A binder for this site on Trichinella protein FAM136A had to cover hydrophobic side chains scattered among glutamates, lysines and threonines on a mostly helical surface. The chemical problem was to shield the greasy parts from water without leaving their charged neighbours buried and unpaired.

Target sequence: MTDSIQKKIQEATDEMLDSLDREYLRKLQKQMYLCSSDCCDDGKASMESMQHCVTQCARRVHMVQQYMTNELQNFQDRLNRCSMQCKDAIEDKLNSKSKNETKSVTAMEKMFNECMSKCAEDHVNLLSRIKRRAVDYIKSLE

Starting binder sequence: DPLLRAFDRAYRALIQNARRRGSGRNSRKLHRIARFLRRLFRAMRREGSPRKQRFVIFVVQVLANE

Predicted starting complex, target first:
Amino acid sequence: MTDSIQKKIQEATDEMLDSLDREYLRKLQKQMYLCSSDCCDDGKASMESMQHCVTQCARRVHMVQQYMTNELQNFQDRLNRCSMQCKDAIEDKLNSKSKNETKSVTAMEKMFNECMSKCAEDHVNLLSRIKRRAVDYIKSLE
Amino acid sequence: DPLLRAFDRAYRALIQNARRRGSGRNSRKLHRIARFLRRLFRAMRREGSPRKQRFVIFVVQVLANE
Repeated sequence: MTDSIQKKIQEATDEMLDSLDREYLRKLQKQMYLCSSDCCDDGKASMESMQHCVTQCARRVHMVQQYMTNELQNFQDRLNRCSMQCKDAIEDKLNSKSKNETKSVTAMEKMFNECMSKCAEDHVNLLSRIKRRAVDYIKSLE
Repeated sequence: DPLLRAFDRAYRALIQNARRRGSGRNSRKLHRIARFLRRLFRAMRREGSPRKQRFVIFVVQVLANE
């Protein structure tokens, strides 16, 4: 149940990241490799200078990686908050006594499953917005 | 009996969590909820519903981990 929802979110996230990679990140990566190759052509460069050159070639890729790490952490934080609200609703039901214990378990289970499914759908829908922001950020790096 | 053992483990962890909160209002509430969940688990065993037993165990685990 929770494992099934977690897999759905992970698959959607992976699909978004794969599309961002194919459409944008690989181009940046190719540019980084070509730039790094050029760093190696200077026979007069010291080992330290050549490594600095290579490091500078990776600047944009590293900035995008840091941006995406932050966005994915924020996404996970939002999902965690949403799931905590679902657990809080169970706690509220536990403070509210019921005469029929069997109906109480069934009601709590249904409520929790519906709450978690909505969390998953809402967060899967956020992934397109996260991709759009990432594309805008990549474009802003010239 | 795997479900009974799983419940016993989760219940002991919940009681430990309640004790870590001292002897105040939050601890007393958690002990009360723990006893209620034990009653629910026993009811789900009498009903013969493994799925509902697992759900009650899950709820105990959630409370024990927080």

The binder, a 66-residue miniprotein, faced the target with its second and third helices. Each mutant was made from the best design so far, called the working design, and compared with it. Every structure and every effect on binding described here was predicted by computation, not measured. All mutations were in the binder; M1, T2 and residues numbered 87 or higher belong to the target.

## Mutant 1: F36→Y + L63→G

In the starting design, F36 on helix 2 lay against target L94, and L63 on helix 3 against target E91. The mutant ranked worse and could not be placed reliably on the target. Glycine removes a side chain and destabilizes helices, a plausible cause, although the tyrosine may have contributed.

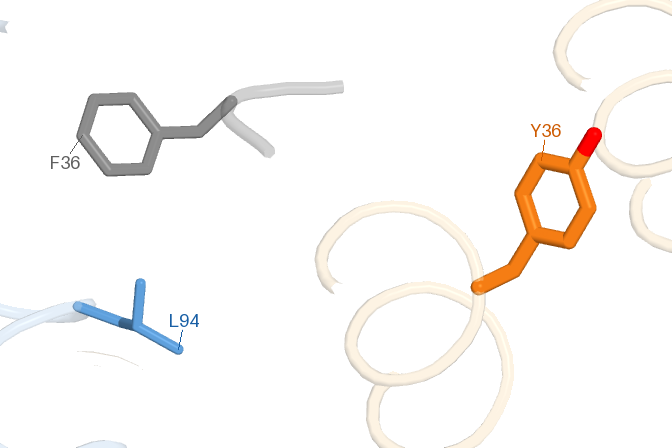
F36→Y near target L94, overlaid on the earlier pose, with the old side chain gray, the new one orange and target residues blue. These views use one predicted model apiece and draw its polar contacts as dashes; the discussion ignores those that don't recur across predictions.

## Mutant 2: F36→R + L63→F

The same positions, facing target L94 and E91, received different side chains. This pair ranked far better and became the working design. R36 kept contact with L94 and hydrogen-bonded to the target backbone at L94, S96 and S98, while F63 spread across I90, E91 and L94. Binder K29 also gained a salt bridge to E91. The larger ring probably covered the hydrophobic patch more fully, but neither mutation was tested alone.

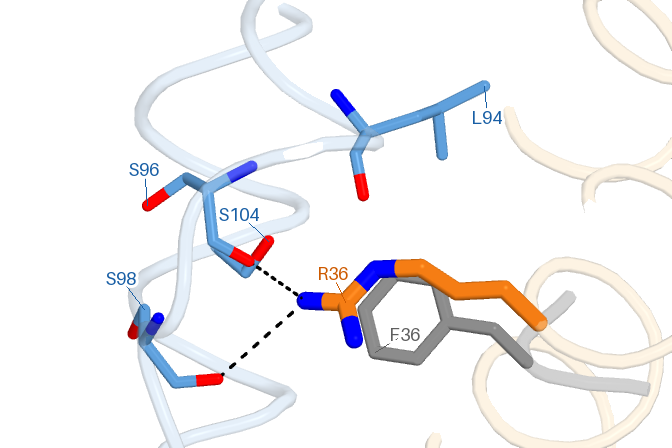
F36→R with target L94, S96, S98 and S104.

## Mutant 3: M44→A + F58→P

Binder M44 had rested on target E101, T102 and V105, and F58 on target F112. Replacing both was expected to hurt severely, and no dependable binding arrangement emerged. Proline lacks the backbone NH that a helix needs, so it probably distorted helix 3, compounding the loss of the methionine.

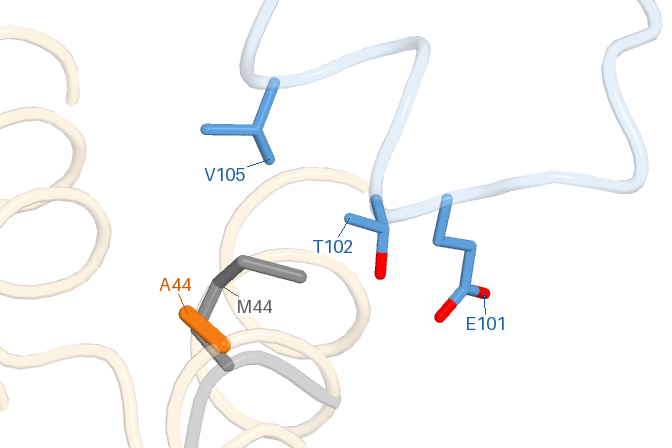
M44→A with target E101, T102 and V105.

## Mutant 4: M44→N + F55→L

Here M44 changed alongside F55, whose ring had covered target M108, E109 and F112. The result ranked far worse. N44 made no lasting contact, and the binder shifted, leaving L55 against target K103, S104, V105 and M108 and separating R36 from L94. A short polar amide was probably a poor substitute for methionine, and the smaller residue at 55 may have encouraged the slide.

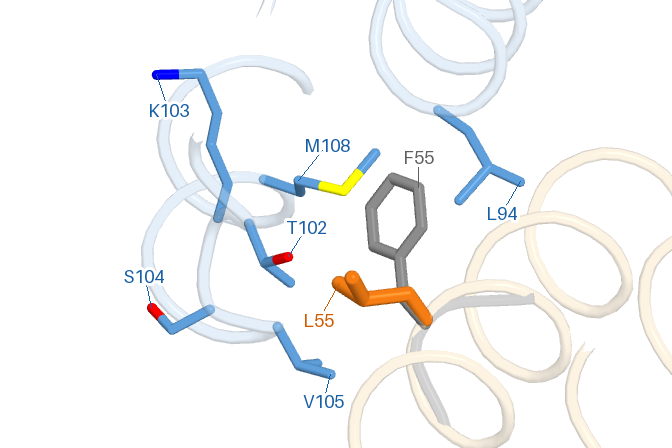
F55→L with target K103, S104, V105 and M108, the old binder overlaid on the new pose.

## Mutant 5: F55→Y + F63→E

Both binder rings had sat on partly hydrophobic surfaces, F55 around target M108 and F112, and F63 around I90 and L94. The mutations were expected to hurt greatly, and the binder's position became uncertain. Glutamate at 63 would put a negative charge beside target E91 while uncovering its nonpolar neighbours. That seemed the likelier cause, though the tyrosine hydroxyl could not be cleared.

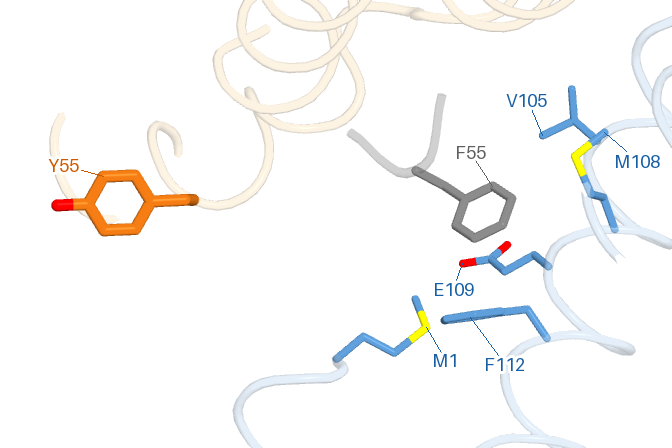
F55→Y overlaid on the earlier pose, near target M108, E109 and F112.

## Mutant 6: R36→I + V56→S

R36 had hydrogen-bonded to the target backbone at L94, S96 and S98, while V56 touched target V105. This mutant ranked far worse, with no well-defined complex. Isoleucine cannot make those side-chain hydrogen bonds, and serine offers little to a hydrophobic partner such as valine. This pair alone could not show which loss mattered.

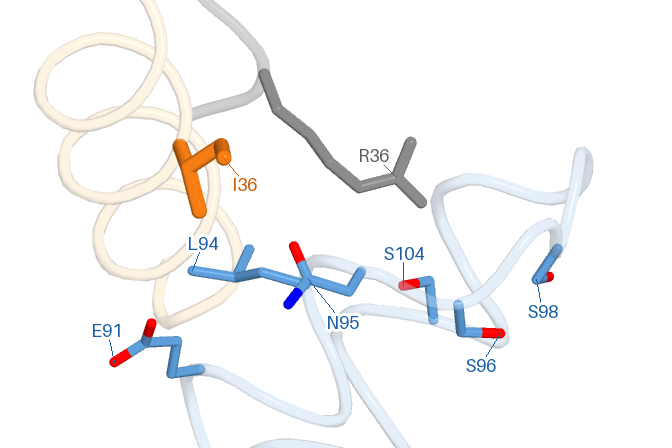
R36→I overlaid on the earlier pose, near target L94, N95, S96 and S98.

## Mutant 7: E47→T + F58→I

Binder E47 had formed a hydrogen bond with target T102, and F58 had leaned on F112. The ranking hardly moved, and the working design was kept. T47 only grazed T102, and I58 only brushed T2 and F112, while binder R46 gained a salt bridge to E101. Either the weakened contacts were minor or the new pairing offset them.

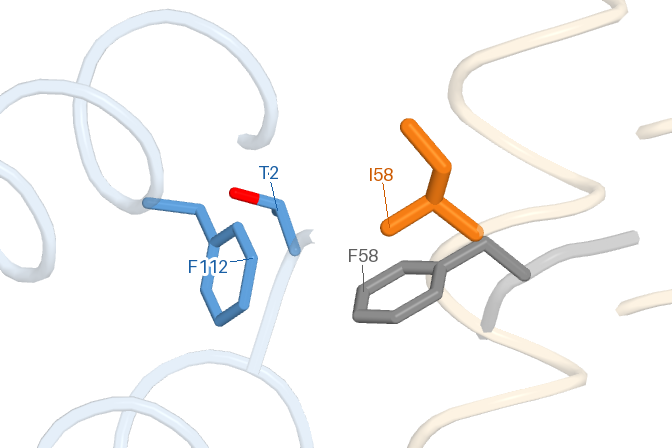
F58→I with target T2 and F112.

## Mutant 8: R35→S + M44→A

R35 had no regular partner on the target, whereas M44 spanned E101, T102 and V105. Together these mutations were expected to hurt. Neither new residue held a contact, and nearby binder A43 lost E101 while E47 lost its hydrogen bond to T102. Removing the methionine probably loosened this end of helix 2, although serine might also have weakened the helix.

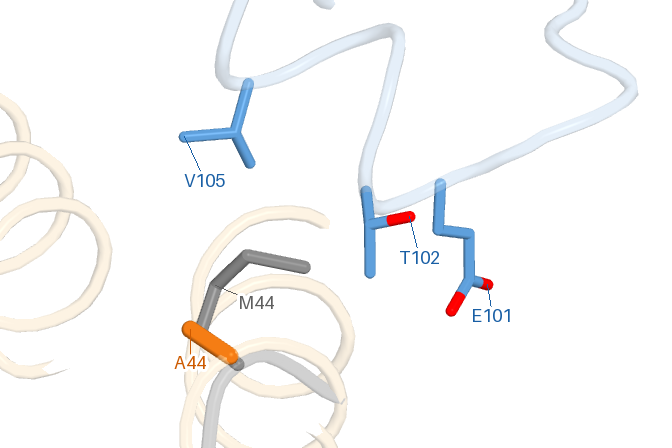
M44→A beside target E101, T102 and V105.

## Mutant 9: E47→D + V59→A

These mutations shortened E47, the partner of target T102, and V59, which touched target I90. The mutant ranked about level with the working design and was not adopted. Both new side chains kept only marginal contact with those partners, suggesting that neither original contact was essential.

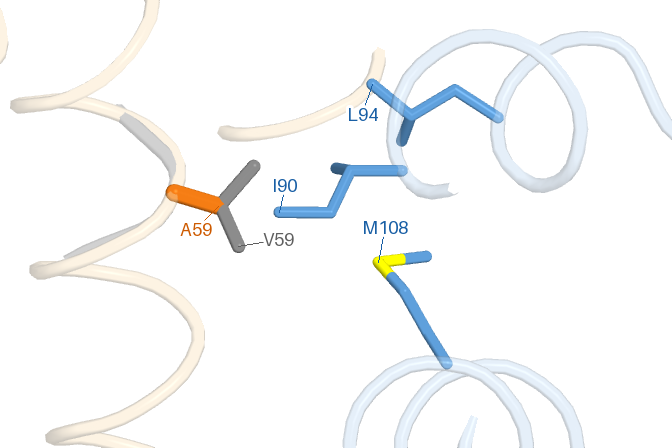
V59→A with target I90, L94 and M108.

## Mutant 10: R36→A + M44→A

Alanine replaced both R36, at target L94 and the following loop, and M44, at E101, T102 and V105. The design ranked worse. A36 scarcely reached L94, A44 had no stable contact, and binder A43 and E47 suffered the same losses as in mutant 8. The resemblance pointed to the shared loss of methionine, without isolating it.

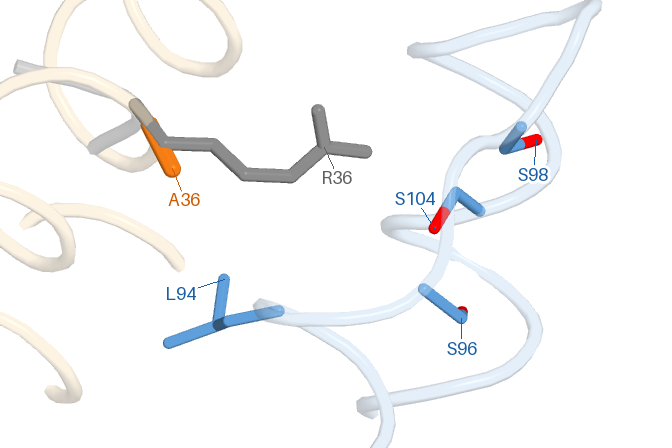
R36→A with target L94, S96, S98 and S104.

## Mutant 11: A43→L + R51→K

Binder A43 had sat against target E101, and R51 had formed a salt bridge with E109. The combination was expected to hurt. L43 still met E101, but binder M44 no longer did, and K51 made only glancing contact with E109. Lysine's shorter reach and crowding by leucine were both plausible costs, which a new salt bridge from binder R36 to E101 apparently did not repay.

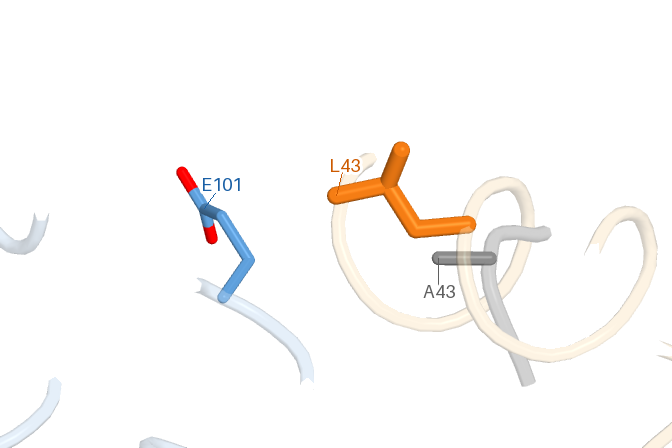
A43→L with target E101.

## Mutant 12: L37→Y + E47→N

On helix 2, L37 had nestled against target L94 and E47 had hydrogen-bonded to T102. This mutant ranked far worse and had no trustworthy placement. Since position 47 had accepted threonine and aspartate, suspicion fell on the tyrosine, which may have been too bulky and polar for the space beside L94.

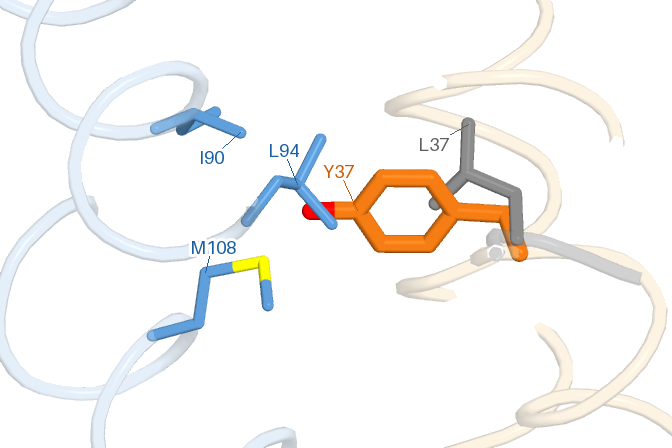
L37→Y overlaid on the earlier pose, near target I90, L94 and M108.

## Mutant 13: R46→K + F58→W

R46 had only skimmed target E101, while F58 contacted F112. The pair ranked worse than the working design. K46 had no persistent partner, W58 touched both T2 and F112, and binder M44 lost contact with E101. The larger ring thus reached more of the target without a net benefit, and the contacts did not clearly explain the decline.

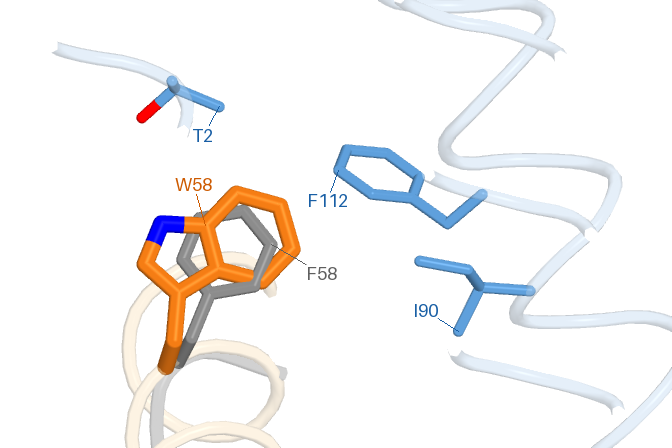
F58→W with target T2, I90 and F112.

## Mutant 14: I33→V + F55→I

Binder I33 had touched target E91, and F55 had covered M108, E109 and F112. The mutations were expected neither to help nor to hurt, and were not carried forward. V33 nearly lost E91, and the binder sat differently, with I55 against target K103, S104 and M108. As in mutant 4, an aliphatic residue at 55 accompanied a move, so the ring may have set the binder's position without being indispensable.

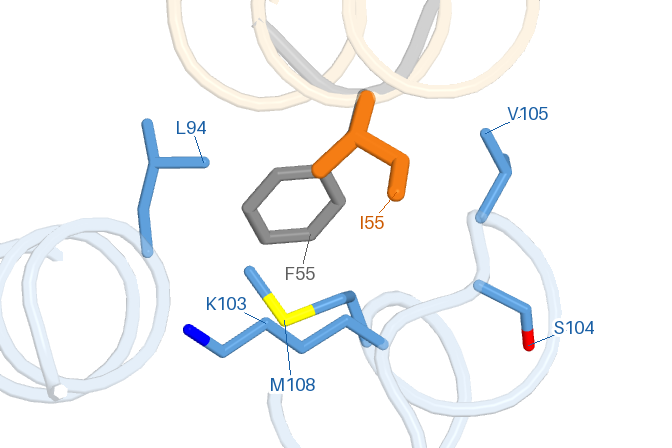
F55→I with target K103, S104 and M108, the old binder overlaid on the new pose.

## Mutant 15: E47→V + K52→R

E47 had hydrogen-bonded to target T102, and K52 had lain along V105 while bonding to T106. The ranking was essentially unchanged, so the working design stayed. R52 preserved the lysine's contacts and added T102, which V47 hardly reached, and binder R46 again paired with E101. Either long, basic side chain seemed able to serve at 52.

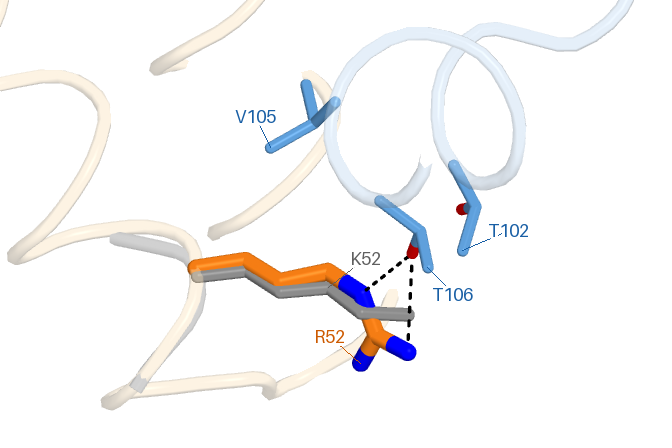
K52→R with target T102, V105 and T106.

## Mutant 16: K52→L + F63→D

K52, at target V105 and T106, changed together with F63, at I90, E91 and L94. This was expected to hurt badly, and no reliable complex was predicted. Leucine could not supply the hydrogen bond to T106, and aspartate probably repelled E91 while exposing the hydrophobic patch. Both mutants with an acid at 63 had fared very poorly, though each carried a second mutation.

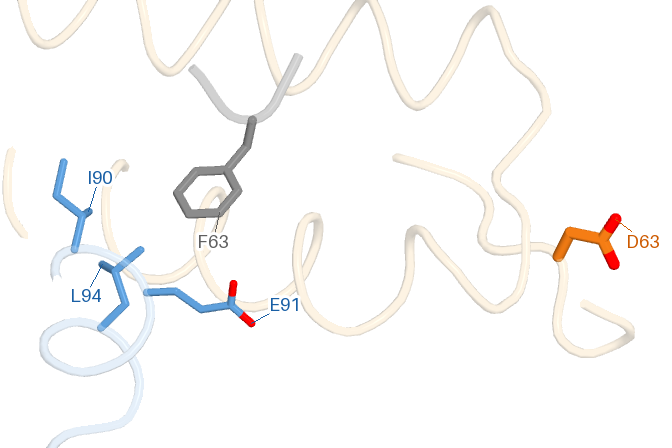
F63→D overlaid on the earlier pose, near target I90, E91 and L94.

## Mutant 17: K29→R + V62→M

Binder K29 had formed a salt bridge with target E91, and V62 had touched K87. The mutant ranked better and became the working design. R29 retained the salt bridge, despite approaching the positive charge of K87, while M62 reached beyond K87 to I90 and F112. The longer, flexible methionine plausibly filled space between these hydrophobic residues, but arginine may have shared the credit.

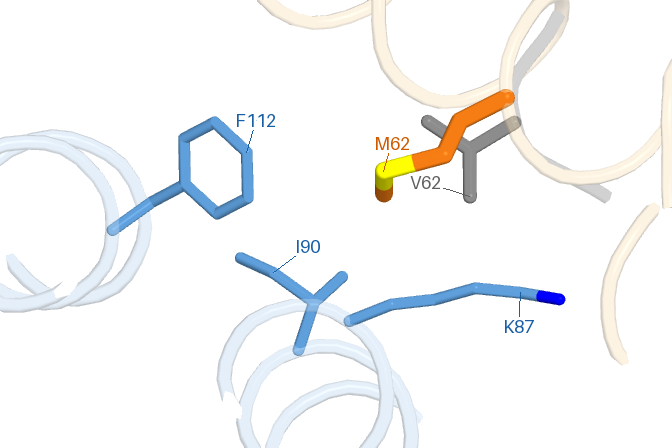
V62→M with target K87, I90 and F112.

## Mutant 18: Y11→F + R36→I

Y11 on helix 1 had no sustained target contact; R36 in the new working design touched target L94 and hydrogen-bonded to its backbone. The mutant ranked about the same and was not kept. F11 stayed out of the interface, and I36 still lay against L94. Nonpolar contact therefore seemed sufficient at 36, making V56→S the likelier problem in mutant 6, although the backgrounds differed.

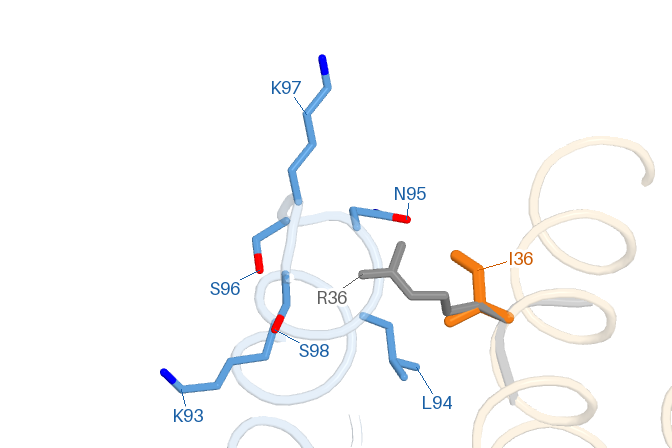
R36→I with target K93, L94, N95, S96, K97 and S98.

## Mutant 19: R32→N + I33→K

R32 had made slight contact with target N95, and I33 had rested against E91. The replacements ranked far worse. N32 held no contact, while K33 touched E91 and L94 and formed a salt bridge with E91 as binder R29 lost its own. One charge pair thus merely replaced another, perhaps at the cost of partly burying a lysine beside L94.

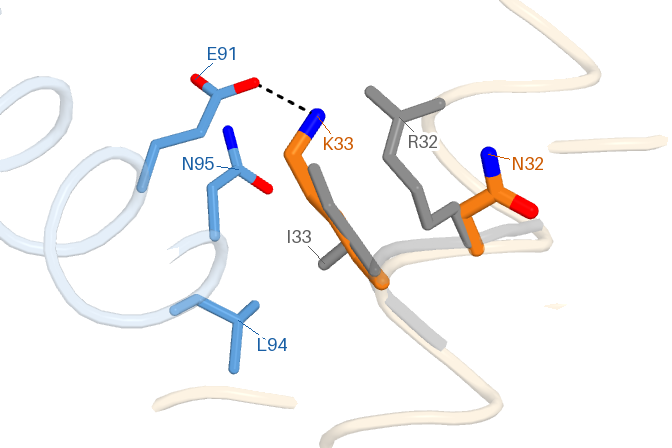
R32→N + I33→K with target E91, L94 and N95.

## The best design

Mutant 17 was the best overall and ranked far better than the start. It carried K29→R + F36→R + V62→M + L63→F, and its interface was predicted with confidence.

Final binder sequence: DPLLRAFDRAYRALIQNARRRGSGRNSRRLHRIARRLRRLFRAMRREGSPRKQRFVIFVVQMFANE

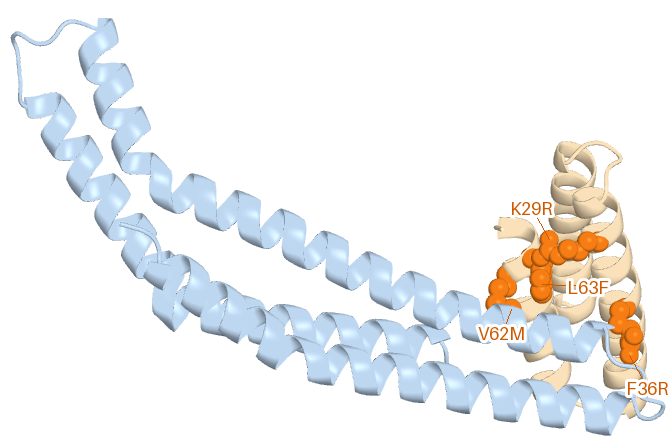
The final complex, with the target pale blue, the binder pale orange and side chains that differ from the start as orange spheres.

## What the target wanted

The predictions favored hydrophobic cover for target I90, L94 and F112, supplied by binder L37, M62 and F63, and for the surface around target V105, supplied by M44, V56 and the unmutated L40. F55 appeared to hold the binder's position over M108 and F112. Around this core sat long, basic side chains: R29 for target E91, R51 for E109, and lysine or arginine at 52 for T106. Binder position 36 accepted arginine or isoleucine against L94, and 47, 58 and 59 tolerated some smaller residues.

Because mutations came in pairs, the things to avoid remained inferences. The predictions argued against an acid or glycine at 63, a short side chain at 44, tyrosine at 37, serine at 56, lysine at 33 and proline within helix 3.